Client: The target is a nonstructural protein from an unclassified Microviridae virus, possibly just one domain: MKKSIVVVKDTAARVFGTPFIVQAVAQAVRSLRDEVNSKEATSDLARHPDDFELYEIGSFDEDTGVITPAPEPIIVCRAKDLREAL

The starting binder is a nanobody: QVQLVESGGGLVQAGGSLRLSCAASGRTSSLYAMGWFRQAPGKERESVAAIELIFGFTHYADSVKGRFTISRDNSKNTVYLQMNSLKPEDTAVYYCAAGTDKLSLNEEYYDYWGQGTQVTVSS

Predicted structure:
Amino acid sequence: MKKSIVVVKDTAARVFGTPFIVQAVAQAVRSLRDEVNSKEATSDLARHPDDFELYEIGSFDEDTGVITPAPEPIIVCRAKDLREAL
Amino acid sequence: QVQLVESGGGLVQAGGSLRLSCAASGRTSSLYAMGWFRQAPGKERESVAAIELIFGFTHYADSVKGRFTISRDNSKNTVYLQMNSLKPEDTAVYYCAAGTDKLSLNEEYYDYWGQGTQVTVSS
Repeated sequence: MKKSIVVVKDTAARVFGTPFIVQAVAQAVRSLRDEVNSKEATSDLARHPDDFELYEIGSFDEDTGVITPAPEPIIVCRAKDLREAL
Repeated sequence: QVQLVESGGGLVQAGGSLRLSCAASGRTSSLYAMGWFRQAPGKERESVAAIELIFGFTHYADSVKGRFTISRDNSKNTVYLQMNSLKPEDTAVYYCAAGTDKLSLNEEYYDYWGQGTQVTVSS
């Protein structure tokens, strides 16, 4: 079974954060959307969504233990685009 | 389908520290968030902290900010609550909760609950 490797980039600091393995990229998008729209959130991502982007950087095969990197990071979404109108 | 077991509660002097643990077992792959709630005698249950299991985003109730830290282990099956600078008003039964839908301090989003662990802070 292949899982996705995703990472959040802080574009203001020009650095990628800790990579995470997710069952589907959609789970990562959901997590960012929930955080950006939460009244309870205090993270930098929630306060400054213009500065954060989600990337897929590869896959992990649970059957073989092999990581396959993407040739380059693939943008999935920008956190600012996940904001809901209130 | 998901069982939650709290540990680490006990009696502590004011100003002291405790670390609570909550281990999840069963069908944990669908879990999205876990949190800590507490209920003191004669009071309604209130939120303490919550953590999201994808990226580790955290939310805290105002009453515990700066004193309590929620975290998780690498397996995402165990969460911790580090409680520092404890006060007598922190005395309560602490419940671990887990849900599949949303990171929130609102208990309505949590479907699975532990039995609770007693924390008593003496003056």

Where do they meet?

Consultant: The nanobody's CDR loops cover the target's helical stretch from Gln27 to Glu35, the strand residues Val8 and Phe20, and a loop around Glu40. Numbering is sequential along each chain, rather than by an antibody scheme. Every structure and binding effect here is a computational prediction, not a measurement.

Client: The binder's His59, in CDR2, hydrogen-bonds to target Glu35 and Glu40 and lies against Glu40 and Ala41. Is the H59F mutant predicted to bind more tightly than the start, our first reference?

Consultant: No, about as tightly, so it is not kept. Phenylalanine retains the packing without the hydrogen bonds, and binder Asp101 loses its bonds to target Arg30. Histidine's hydrogen bonds apparently add little.

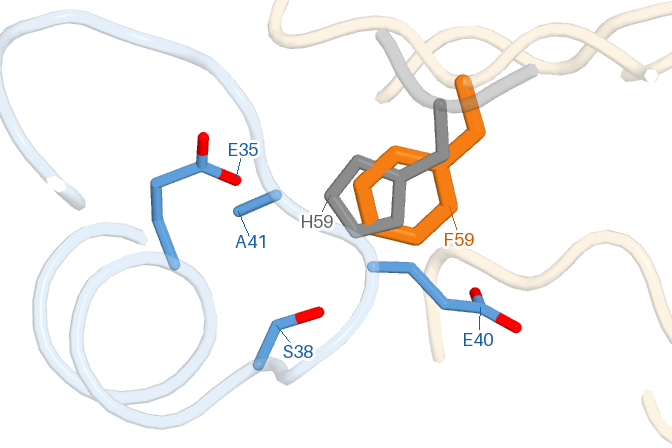
H59F beside target Glu35, Ser38, Glu40 and Ala41, with the old side chain gray, the new orange and the target blue. The close-ups each come from a single predicted structure, whose polar contacts are dashed; the text goes by what most predictions agree on, which may be fewer bonds.

Client: Next, H59R comes with G56S, at a CDR2 glycine with no lasting target contact. Predicted verdict?

Consultant: Strongly beneficial, making this the reference. Arg59 forms salt bridges with target Glu35 and Glu40 and a hydrogen bond to Ser38, while Ser56 makes no steady contact. A long, positive side chain plausibly suits this acidic patch, though the paired mutations share the credit.

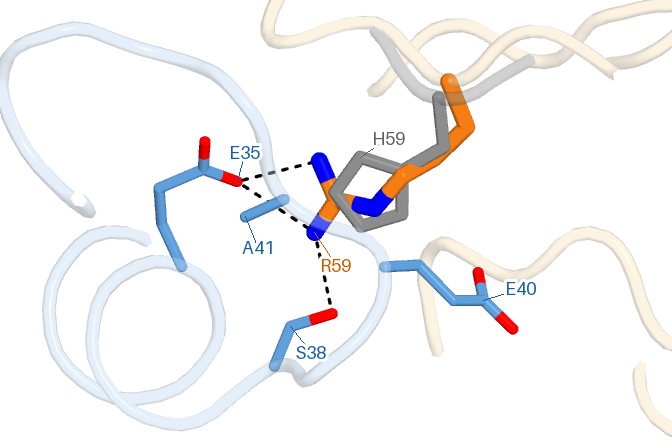
H59R with target Glu35, Ser38, Glu40 and Ala41.

Client: Does R59T, replacing that arginine between the glutamates, strengthen the modelled hold?

Consultant: No, predicted binding gets weaker. Threonine only grazes target Glu40, and binder Asp101 loses its salt bridge to Arg30. Since Ser56 is still present, arginine itself seems to matter, probably through reach and charge.

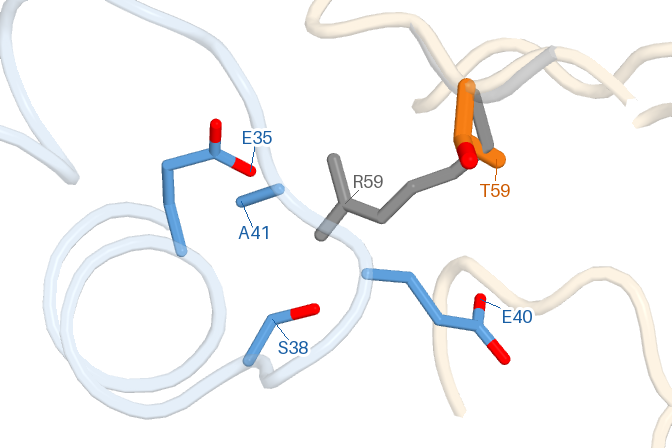
R59T with target Glu35, Ser38, Glu40 and Ala41.

Client: Binder Asn106, in CDR3, just brushes target Glu40. Is predicted binding stronger or weaker with N106D?

Consultant: Neither; about equal, so the reference stands. Aspartate has no stable contact. Binder Ser104 and Leu105 lose their hydrogen bonds to Glu40, perhaps offset by added packing from binder Tyr32 and Phe57.

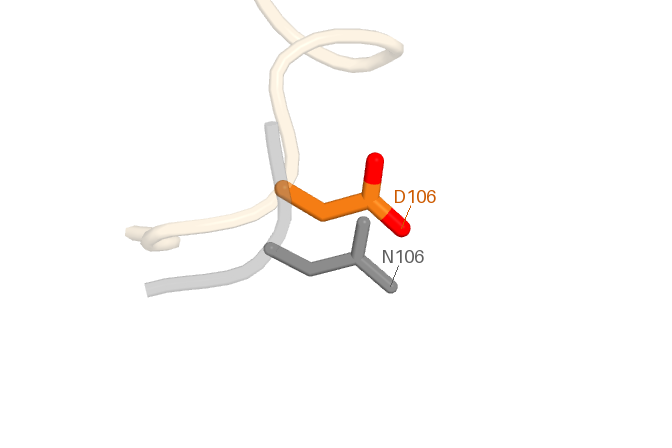
N106D, with no target residue close enough to draw.

Client: In CDR2, Ile54 rests on target Ser31, and Phe57 on Leu32 and Glu35. Would I54L with F57P be expected to lose grip?

Consultant: Yes, its predicted grip loosens greatly, and no reliable binding arrangement emerges. Proline removes the aromatic ring and constrains the backbone, which may disrupt the loop, but leucine could also contribute.

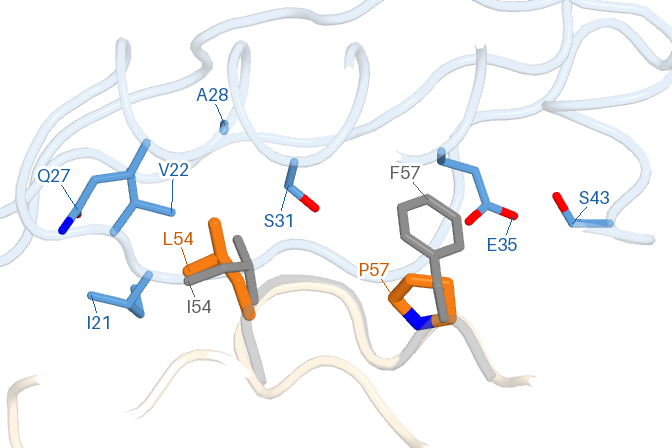
I54L and F57P with target Ile21, Val22, Gln27, Ala28, Ser31, Glu35 and Ser43.

Client: Binder Tyr32, in CDR1, leans on target Arg30 and hydrogen-bonds to Asp34, while Ser104 hydrogen-bonds to target Glu40. Does Y32F with S104L bind more tightly in the model?

Consultant: No, less tightly. Phe32 lies against Arg30 and Ser31 without bonding to Asp34, Leu104 finds no steady partner, and binder Arg59 loses its Glu40 salt bridge. Each mutation removes a hydroxyl facing an acid, so either could be responsible.

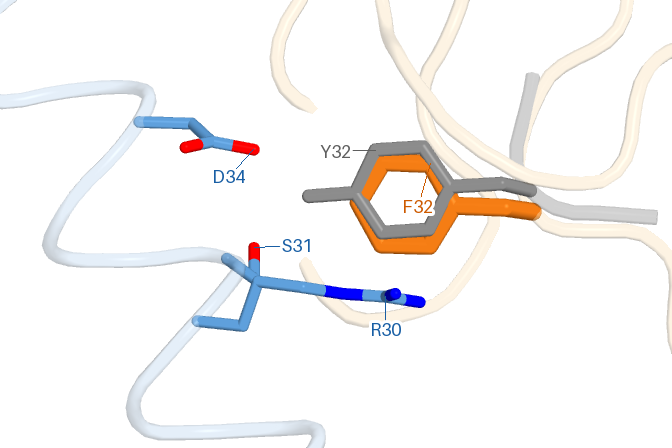
Y32F with target Arg30, Ser31 and Asp34.

Client: What is the predicted verdict on I54F alone, at the binder isoleucine touching target Ser31?

Consultant: Detrimental. Phenylalanine contacts target Gln27 instead of Ser31. The ring is probably too bulky to sit where isoleucine does against the helix.

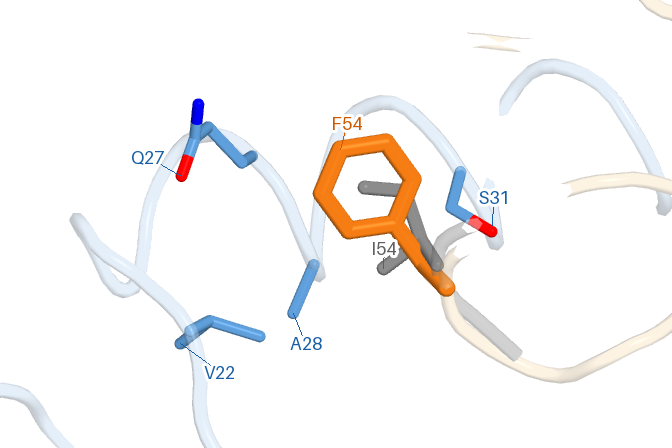
I54F with target Val22, Gln27, Ala28 and Ser31.

Client: Binder Tyr109, in CDR3, has no persistent target contact. Does Y109E strengthen predicted binding?

Consultant: No, it stays roughly where it was, and the mutation is dropped. Glutamate also makes no steady contact, so the position probably lies outside the interface, although binder Ser104 and Leu105 lose their bonds to target Glu40.

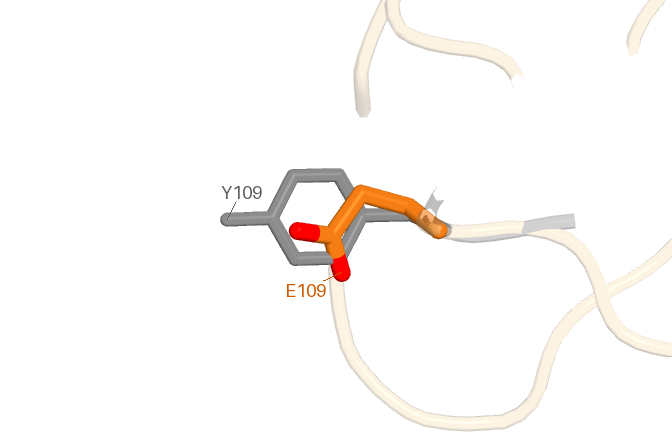
Y109E, with no target residue near enough to show.

Client: Back to binder Ile54, on target Ser31. Is I54V stronger or weaker in the prediction?

Consultant: About equal, so isoleucine stays. Valine keeps the Ser31 contact and adds target Gln27. A compact, branched side chain seems sufficient here.

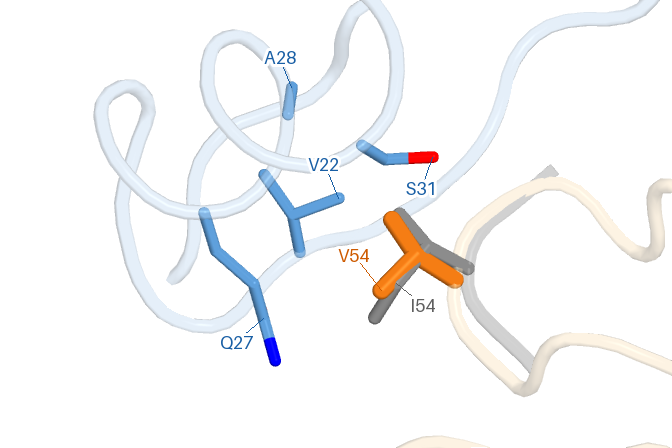
I54V with target Val22, Gln27, Ala28 and Ser31.

Client: Would F57T, replacing the binder ring that lies on target Leu32 and Glu35, be expected to lose grip?

Consultant: Yes, the predicted loss is large, and the model finds no dependable placement for the binder. Threonine is probably too small and polar to cover Leu32 as the ring does.

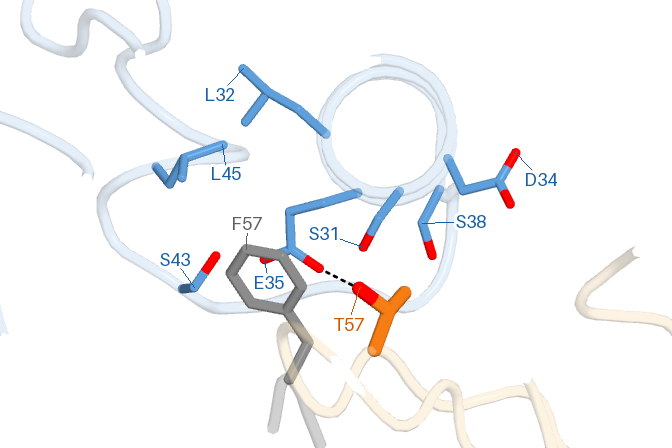
F57T with target Ser31, Leu32, Asp34, Glu35, Ser38, Ser43 and Leu45.

Client: Does F57E, at that same ring, give tighter predicted binding than the reference?

Consultant: No, far less tight. The new glutamate sits near target Glu35, so repulsion likely compounds the lost packing. Despite some new contacts elsewhere, binder Tyr32 loses its bond to Asp34, and Arg59 its salt bridge to Glu40.

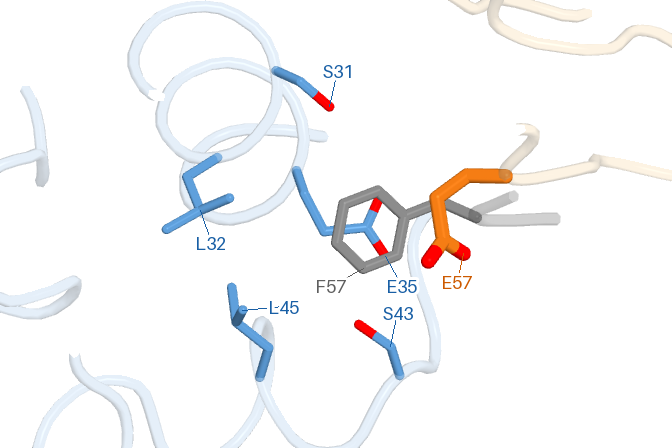
F57E with target Ser31, Leu32, Glu35, Ser43 and Leu45.

Client: Binder Leu105, in CDR3, hydrogen-bonds to target Glu40 through its backbone. Predicted verdict on L105S?

Consultant: Beneficial, and it becomes the reference. Serine keeps the backbone bond and adds its own to Glu40, which likely explains the gain, since a hydroxyl suits a carboxylate better than leucine does. Binder Thr100 gains a backbone bond to target Arg30, while Arg59 gives up its Glu40 salt bridge.

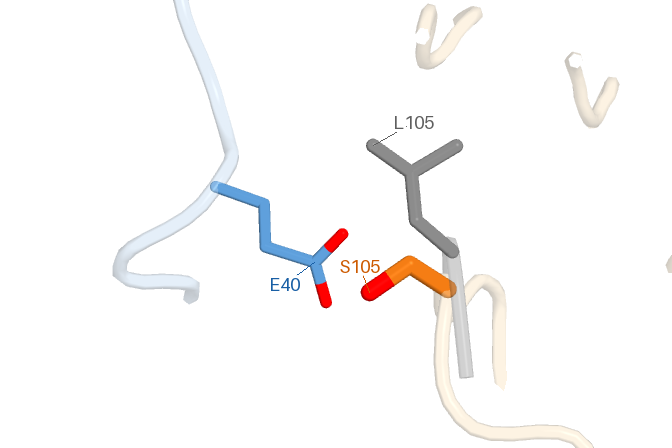
L105S with target Glu40.

Client: In this reference, binder Phe57 touches target Leu32, Glu35 and Ser43. Does F57E strengthen the modelled hold here?

Consultant: No, predicted binding is again much weaker, this time without a trustworthy structure for the complex. Ser105 apparently cannot compensate for trading the ring for an acid.

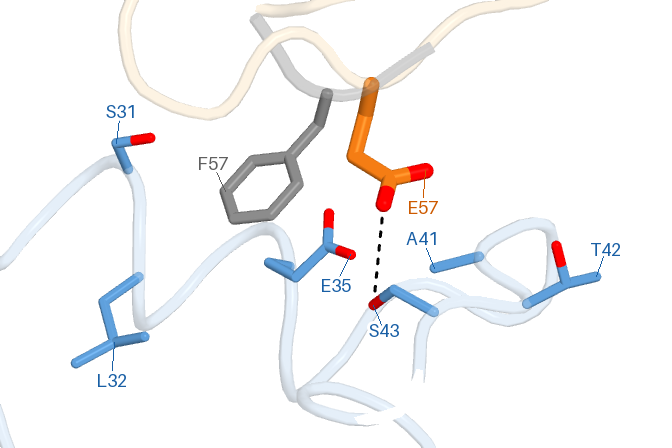
F57E with target Ser31, Leu32, Glu35, Ala41, Thr42 and Ser43.

Client: Binder Arg59 now pairs with target Glu35, bonds to Ser38 and lies on Glu40 and Ala41. Binder Asp101, in CDR3, has a backbone bond to target Arg30. Is R59H with D101E predicted to be stronger or weaker?

Consultant: Much weaker. Histidine reaches only Glu40, and binder Ser104 loses its bond to that residue. Glu101 keeps the backbone bond, so arginine's loss is the likelier cause, although this mutant cannot separate the mutations.

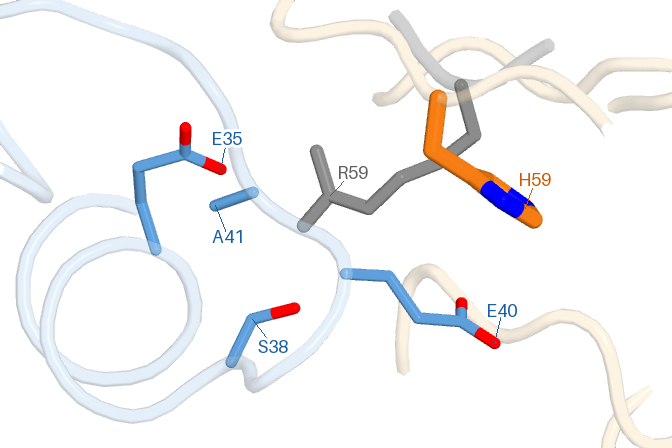
R59H with target Glu35, Ser38, Glu40 and Ala41.

Client: Binder Phe55, in CDR2, nestles among target Val6, Val8, Phe20, Ala28, Ser31 and Leu32, while Phe57 covers Leu32, Glu35 and Ser43. Would F55T with F57Y be expected to lose grip?

Consultant: Yes, the predicted grip loosens sharply, with no convincing bound arrangement. Threonine probably leaves that largely hydrophobic patch unfilled, but Tyr57 may share the blame.

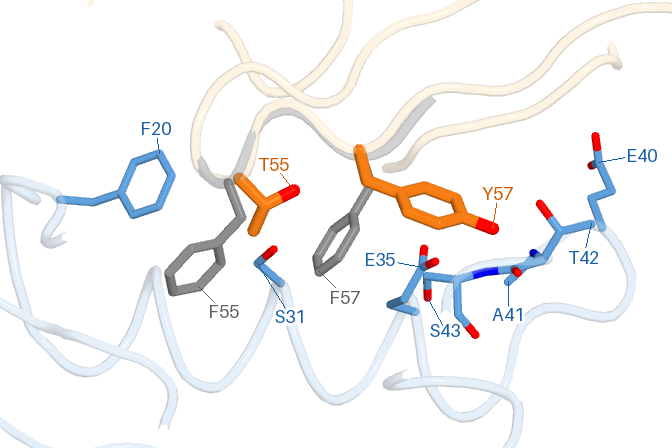
F55T and F57Y laid onto the earlier design's pose, with target Phe20, Ser31, Glu35, Glu40, Ala41, Thr42 and Ser43.

Client: And F55Y alone, in that same hydrophobic patch? Is it predicted to bind more tightly than the reference?

Consultant: Yes, more tightly, so it is kept. Tyrosine stays aromatic, but its steady packing narrows to target Val8 and Phe20, and no new hydrogen bond appears. The contacts do not explain the improvement.

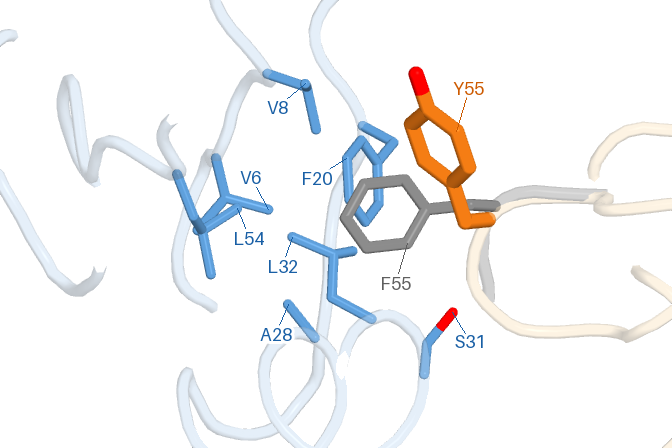
F55Y with target Val6, Val8, Phe20, Ala28, Ser31, Leu32 and Leu54.

Client: Which design comes out best overall?

Consultant: That mutant, carrying F55Y, G56S, H59R and L105S. It has a confidently modelled interface and far better predicted binding than the start.

Its sequence is: QVQLVESGGGLVQAGGSLRLSCAASGRTSSLYAMGWFRQAPGKERESVAAIELIYSFTRYADSVKGRFTISRDNSKNTVYLQMNSLKPEDTAVYYCAAGTDKLSSNEEYYDYWGQGTQVTVSS

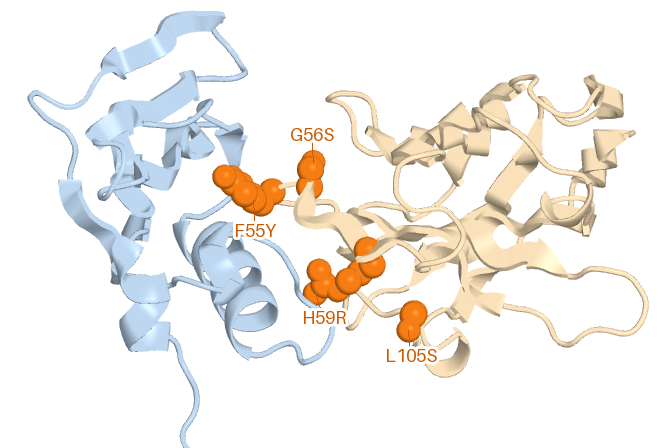
The whole final complex, with the target pale blue, the binder pale orange and the side chains that differ from the start as orange spheres.

Client: So what does this target want from a binder?

Consultant: The predictions favor an aromatic core in CDR2: tyrosine at 55 against target Val8 and Phe20, and phenylalanine at 57 over Leu32 and Glu35. Beside them, binder position 54 suits isoleucine or valine against Ser31.

For the target's acidic patch, they favor arginine at 59, reaching Glu35 and Ser38, and serine at 105, bonding to Glu40. The best design also keeps binder Tyr32 on Asp34, Ser104 on Glu40, Glu52 on Ser31, and backbone bonds from Thr100 and Asp101 to Arg30, though their separate contributions are untested.

The predictions argue against threonine or glutamate at 57, a bulky ring at 54, a short side chain at 59, and removing the hydroxyls at 32 and 104 together. Adding acids at 106 or 109 brings no predicted gain.